# Shaping a minibinder for a DUF86 protein

The target is a DUF86 domain-containing protein from Bacteroidales.

Target sequence: MREEIRNVGRLEHMLQAINVLLEYRDKYSETDIKNDPILFFGFAKHIEIIGEAAYKLTLEYKAQHKEAPWAPIEKMRHILVHGYYKIDKDSVMQVLKEDIEPLKPIIQKLFDEELEKHKDEI

Starting binder, 90 residues: GAANDAEIARELEELADDIARASSSEPARDLVEFLRAFAEWLEAVSANPGLDPDNVAGAYGIRVRFALREFDALGDEEFKERFRRIVAKR

In silico complex, binder last:
Amino acid sequence: MREEIRNVGRLEHMLQAINVLLEYRDKYSETDIKNDPILFFGFAKHIEIIGEAAYKLTLEYKAQHKEAPWAPIEKMRHILVHGYYKIDKDSVMQVLKEDIEPLKPIIQKLFDEELEKHKDEI
Amino acid sequence: GAANDAEIARELEELADDIARASSSEPARDLVEFLRAFAEWLEAVSANPGLDPDNVAGAYGIRVRFALREFDALGDEEFKERFRRIVAKR
């Protein structure tokens, strides 16, 4: 499978995780998310999935699409662990509250374009 | 607005240089790298008028908020306030 085709799947994985985060954010209060360890780690894990998928995009692709905030997105890979510091729940909640929604239209546009470009090979 | 992007990028580089002179800690090195990448990105998007301005604004906001969280790890409120003044120029 060509590396460029794999970028379509990575963008799709990012959108899937984004959509899960936005749907489930609407089902629970911030207090519920912060204080339930299963909910909290479920949200944090999906944030990490976004970062991991972006990290796996080819360097050429990211260089051609600078409109996306690749550096911050890739830092999401480490949202649960940052250096020697323990989990910062406030950082997880801030990303969930403020960064996921504006990310969606950016990644959606990129996914739609890549899917269309490669649709005959998928 | 976007008319100030070159000034913002220059000031982000200067801030990164000042932080690097003030500290060699891991949080400082991470933040310096992030700020330099932010400045480089801002110059690149300023040179490309074909980009969707709403998506550029969204990406700008995401970068600002990630930087502010990195400043919290550094623990230097004067550098953080300087960063805020710089990015508010957009």

The site on the target comprises a loop from K66 to P69 and helical surfaces within W70 to M76 and S91 to K109. The binder faces it with helices 2 and 3 and the loop between them.

All structures here are computed models, and the binding outcomes are predictions drawn from them, not measurements. Each step makes replacements in the working design, the best binder so far. Target residues are marked as such; all others belong to the binder.

## The central patch and its borders

Problem 1. In which direction does I62L push predicted binding?

Solution. Sharply downward. I62 nestles against target P69, P72, D99, P102 and L103. Leucine loses target P72 and P102, and the binder shifts. These side chains are equally large and both hydrophobic, so shape is the likely cause.

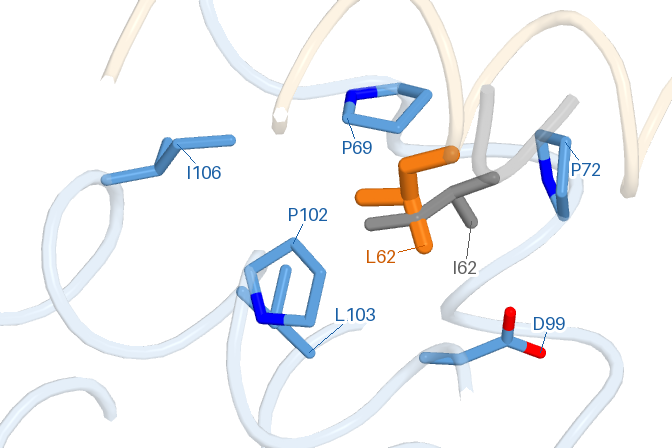
I62L near target P69, P72 and P102, with the old side chain gray, the new one orange and target residues blue. Dashes in these pictures mark polar contacts in a single prediction; a bond that most other predictions lack is treated as absent in the text.

Problem 2. Are F34L and N55D together favourable for binding?

Solution. No, they are predicted to be very unfavourable. F34 lies against target P72 and K75, and N55 against target I106. The variant cannot be placed reliably, so its contacts cannot tell us which replacement hurts.

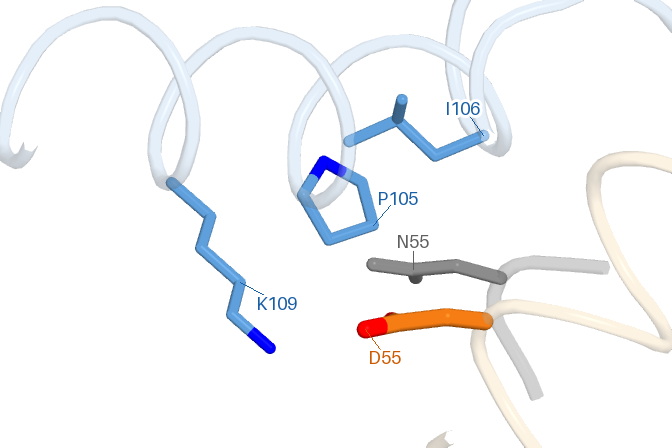
N55D beside target P105, I106 and K109.

Problem 3. Do D30E and G58K give the target a stronger partner?

Solution. Yes, a stronger predicted partner, and both join the working design. G58 only grazes target P102 and I106, whereas lysine rests on target P102 and P105. Its long hydrocarbon stem plausibly suits those proline rings. Position 30 makes no lasting contact before or after, though neither replacement is tested alone.

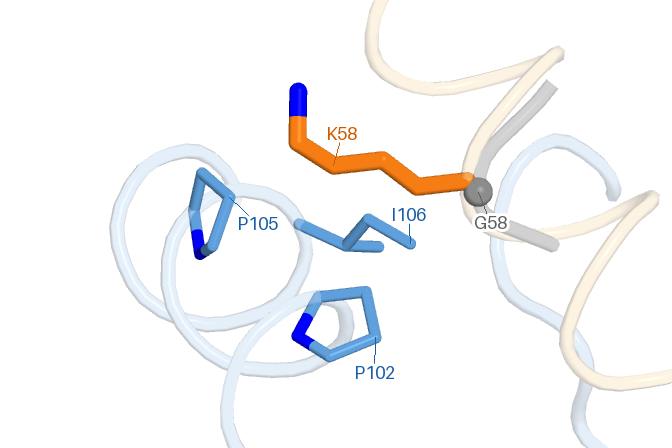
G58K with target P102, P105 and I106.

Problem 4. Which way do W41F and A44T move binding?

Solution. Upward in the model, and both are kept. Position 41 trades packing and a backbone hydrogen bond at target K66 for packing on target E67, while position 44 stays against target K66. Elsewhere, E30 gains a salt bridge to target K75. The smaller ring may let helix 2 settle better, but the credit belongs to the pair.

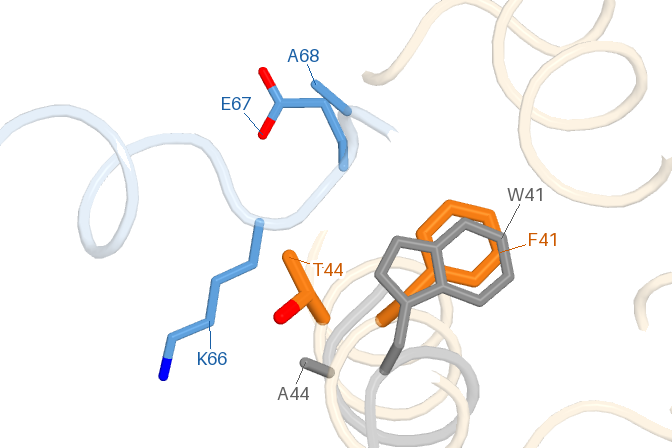
W41F and A44T beside target K66, E67 and A68.

## Around the target's helices

Problem 5. Is combining F34Y with E70S a favourable change?

Solution. No, the prediction is unfavourable. Tyrosine keeps target A71 and P72 but loses target K75, and serine gives up E70's salt bridge to that same lysine. A looser hold there probably contributes.

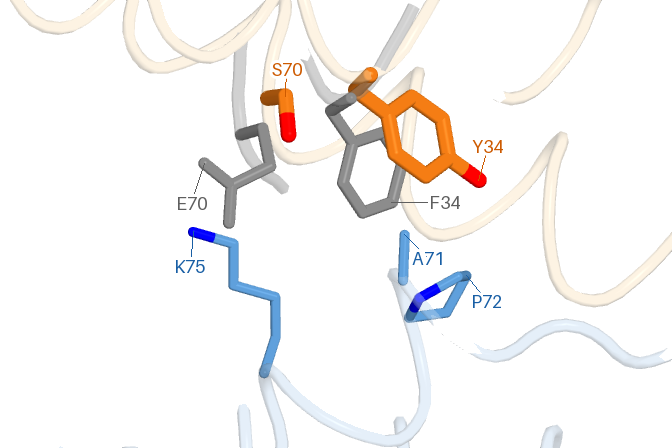
F34Y and E70S with target A71, P72 and K75.

Problem 6. Does R69S make a stronger partner than the working design?

Solution. No, a far weaker one is predicted. R69 hydrogen-bonds to target Q94 and forms a salt bridge with target D99. Serine holds neither, presumably because it is short and uncharged.

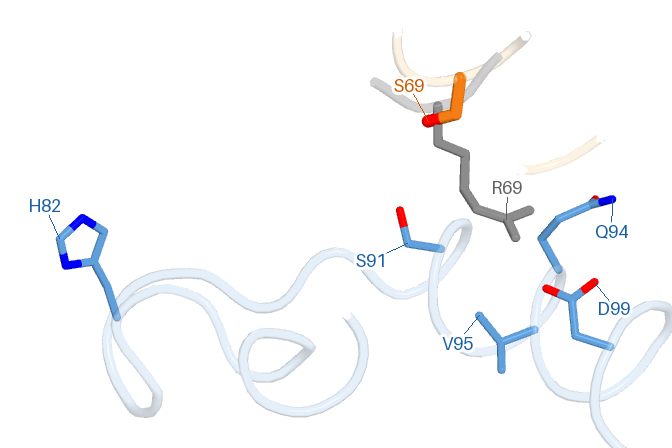
R69S near target S91, Q94 and D99.

Problem 7. Where do N55L and F66K send binding?

Solution. Steeply downward, by prediction. N55 touches target P105 and I106, while F66 covers target P72, K75, M76, V95 and D99. The variant has no dependable placement. A charge may sit poorly on F66's largely nonpolar patch, but N55L could also contribute.

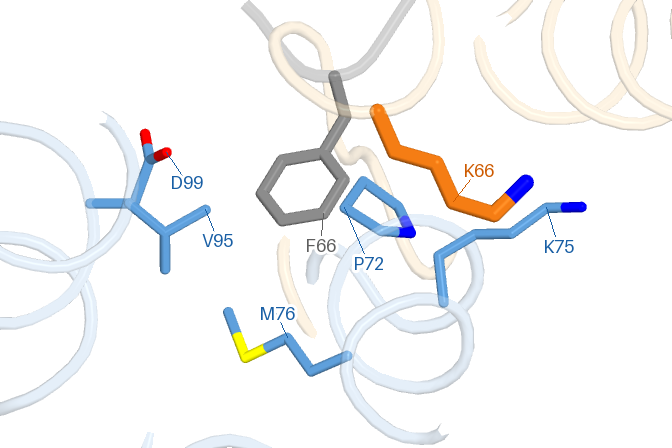
F66K laid onto the earlier design's pose, near target P72, M76 and V95.

Problem 8. Do F34R and E40W favour binding?

Solution. No, the model strongly disfavours them. F34 packs against target A71, P72 and K75, while E40 just brushes target K66. How the variant sits is uncertain. Bringing arginine near the positive target K75 is one possible cost.

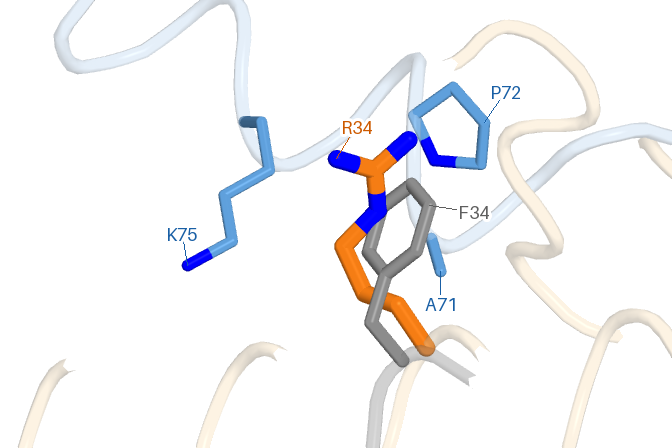
F34R overlaid on the earlier pose, with target A71, P72 and K75.

## The acidic pair and nearby prolines

Problem 9. Does the target gain a stronger partner from I62V and R65H?

Solution. No, a much weaker one in the model. Valine loses target P72 and L103 while picking up target I106. Histidine hydrogen-bonds to target D99 but lacks arginine's salt bridges to target E98 and D99. Either loss could matter.

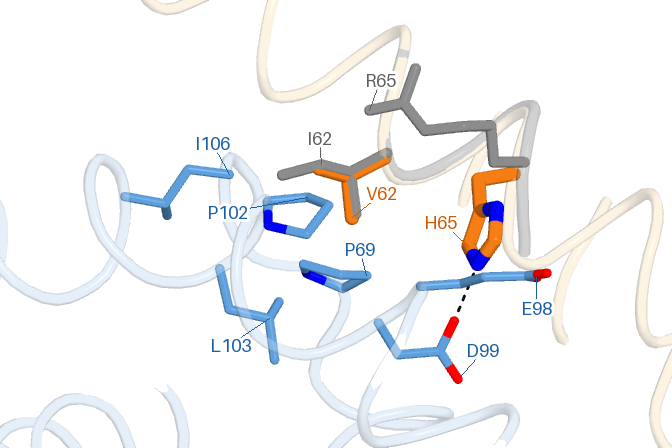
I62V and R65H near target E98, D99 and L103, with the old binder laid onto the new pose.

Problem 10. In which direction do A37M and I62L push binding?

Solution. Far downward, as computed. Methionine, like alanine, scarcely reaches target A71. Leucine again loses target P72 and P102, suggesting the same misfit as in step 1.

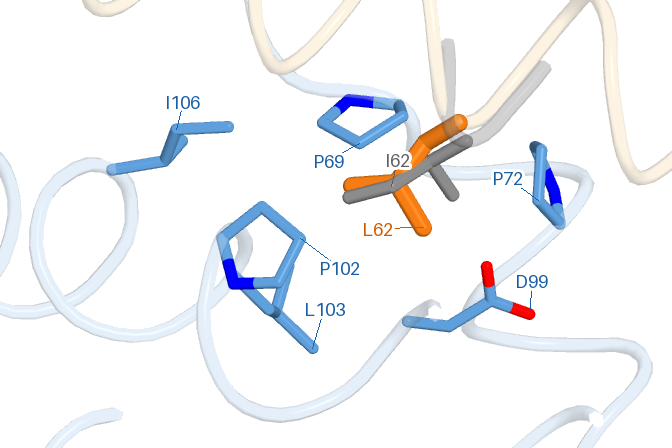
I62L among target P69, P72, P102 and L103.

Problem 11. Is F34L with R65A favourable?

Solution. No, the pair is predicted to be highly unfavourable, and no trustworthy pose emerges. Alanine cannot reproduce R65's salt bridges to target E98 and D99, and leucine removes the ring lying on target A71, P72 and K75. Their effects cannot be separated here.

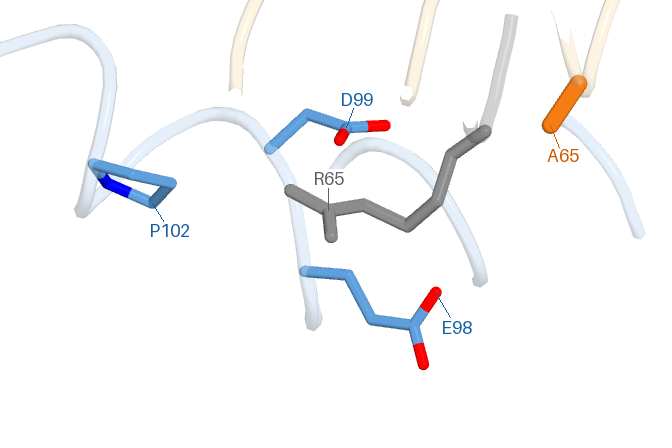
R65A superimposed on the earlier pose, beside target E98 and D99.

Problem 12. Does N55V offer the target a stronger partner?

Solution. No, a weaker one is expected. Asparagine touches target P105 and I106; valine keeps only the latter, and R69 loses its hydrogen bond to target Q94. The branched, nonpolar side chain may fit this edge less well.

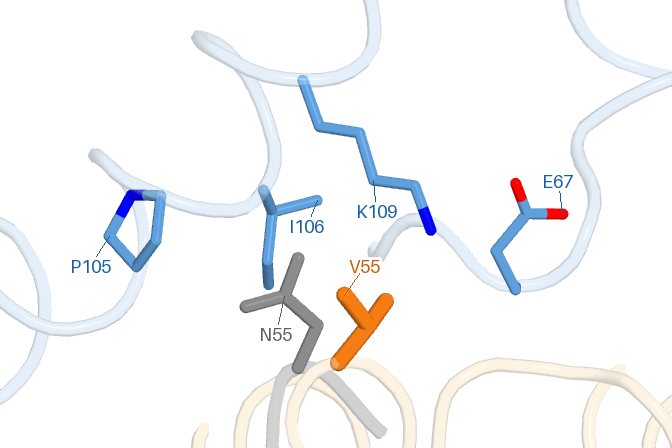
N55V near target P105 and I106.

Problem 13. Which way does R65I move binding?

Solution. Sharply downward in the prediction. Arginine forms salt bridges with target E98 and D99 and a hydrogen bond to the former's backbone. Isoleucine hardly meets either. This lone replacement suggests that the acidic pair needs a long, positive partner.

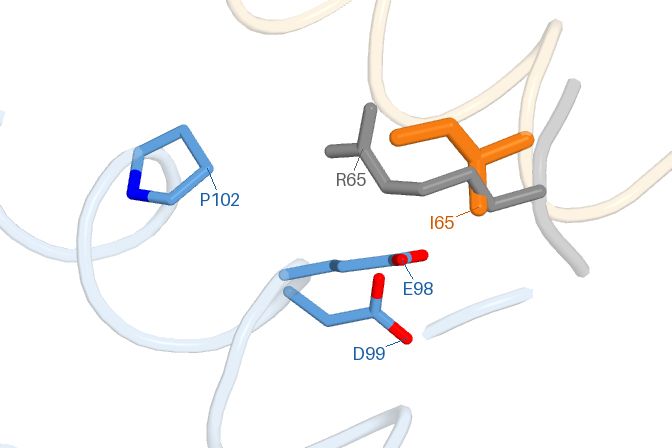
R65I facing target E98 and D99.

Problem 14. Are I62Y and D72L favourable together?

Solution. No, predicted binding is far poorer, with no reliable placement. I62 fits among target P69, P72, P102 and L103, whereas D72 has no stable target contact. Tyrosine may be too bulky, though an effect of D72L cannot be excluded.

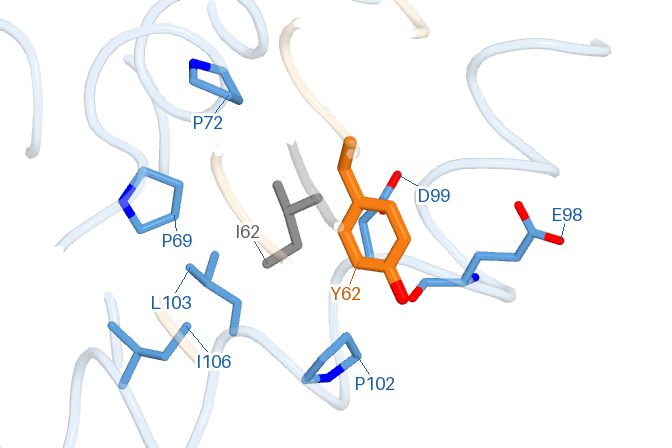
I62Y laid onto the earlier pose, among target P69, P72, P102 and L103.

## The target's loop and its surroundings

Problem 15. Does R63Y give the target a stronger partner?

Solution. Yes, a stronger one is predicted, and Y63 enters the working design. Arginine's hydrogen bond to the backbone of target A68 disappears, but tyrosine keeps target P69 and P72 and adds target A71. An aromatic ring seems well suited to this nonpolar surface. E40 also gains a salt bridge to target K66.

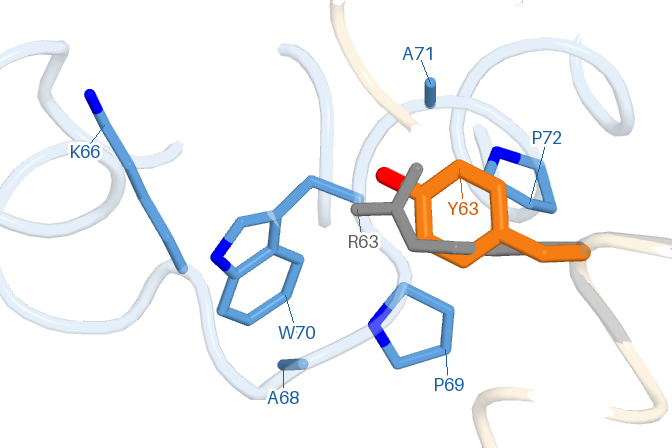
R63Y with target P69, A71 and P72.

Problem 16. Where do N55K and A59W push binding?

Solution. A long way downward in the model. Lysine loses target I106. Tryptophan keeps alanine's contact with target P69 and adds target P102 and I106, but I62 leaves target P69 and R65 loses its hydrogen bond to the backbone of target E98. The large ring may crowd out useful neighbours.

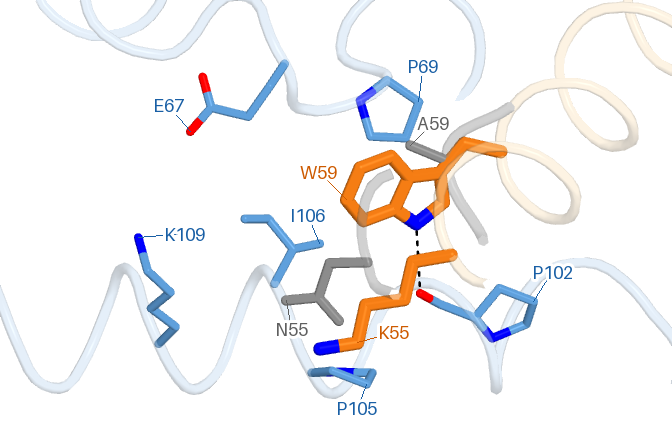
A59W and N55K near target P69, P102, P105 and I106.

Problem 17. Is L51Y with I62M a favourable change?

Solution. It is about neutral for predicted binding, and neither is kept. Tyrosine rests on target E67 as leucine does. Methionine loses target P102 but retains target P69, P72 and L103. Keeping target P72 may distinguish it from leucine and valine at position 62.

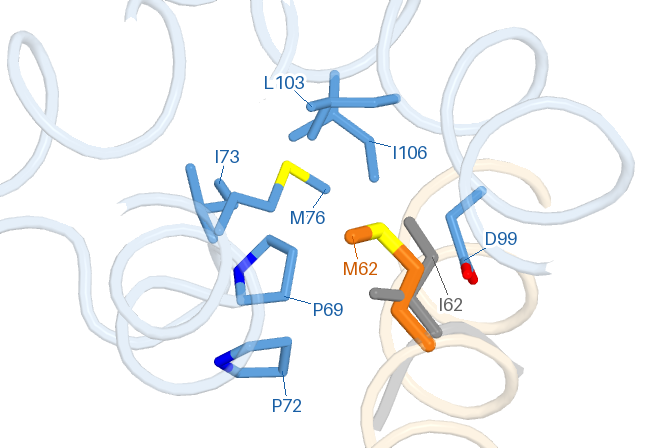
I62M among target P69, P72 and L103.

Problem 18. Does L51K make a stronger partner?

Solution. No, a roughly equivalent one is predicted, so L51 stays. Lysine loses the contact with target E67, while V45 picks up that residue and D52 forms a salt bridge with target K109. These changes may offset one another.

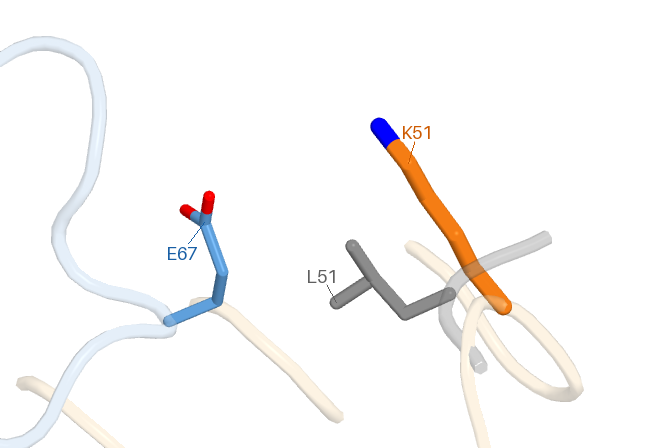
L51K beside target E67.

## What this target wants

The best design comes from step 15 and carries D30E, W41F, A44T, G58K and R63Y. It is predicted to bind far better than the start, with a confidently modelled interface.

Final binder: GAANDAEIARELEELADDIARASSSEPARELVEFLRAFAEFLETVSANPGLDPDNVAKAYGIYVRFALREFDALGDEEFKERFRRIVAKR

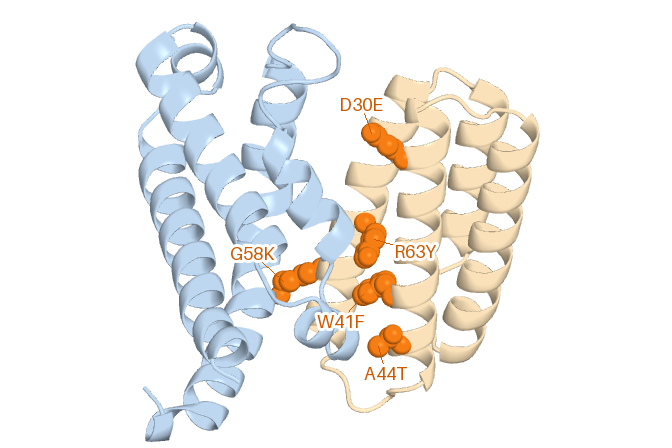
The final complex, with the target pale blue, the binder pale orange and side chains that differ from the start as orange spheres.

The predictions favour a closely fitted nonpolar centre: isoleucine at 62 among the target's prolines, with methionine apparently tolerated, and tyrosine at 63 over target P69, A71 and P72. Phenylalanines at 34 and 66 extend this surface, although the evidence for them comes from paired replacements.

Beside that centre, the models favour complementary charges, most clearly arginines at 65 and 69 facing the acidic patch at target E98 and D99. Glutamates at 30, 40 and 70 meet target K66 or K75. At the edges, K58 with E30 and F41 with T44 help as pairs, asparagine remains preferred at 55, and position 51 appears flexible.

The predictions argue against leucine at 62, valine at 55 and removing either interface arginine. More tentatively, they discourage large rings at 59 or 62 and positive charges at 34 or 66.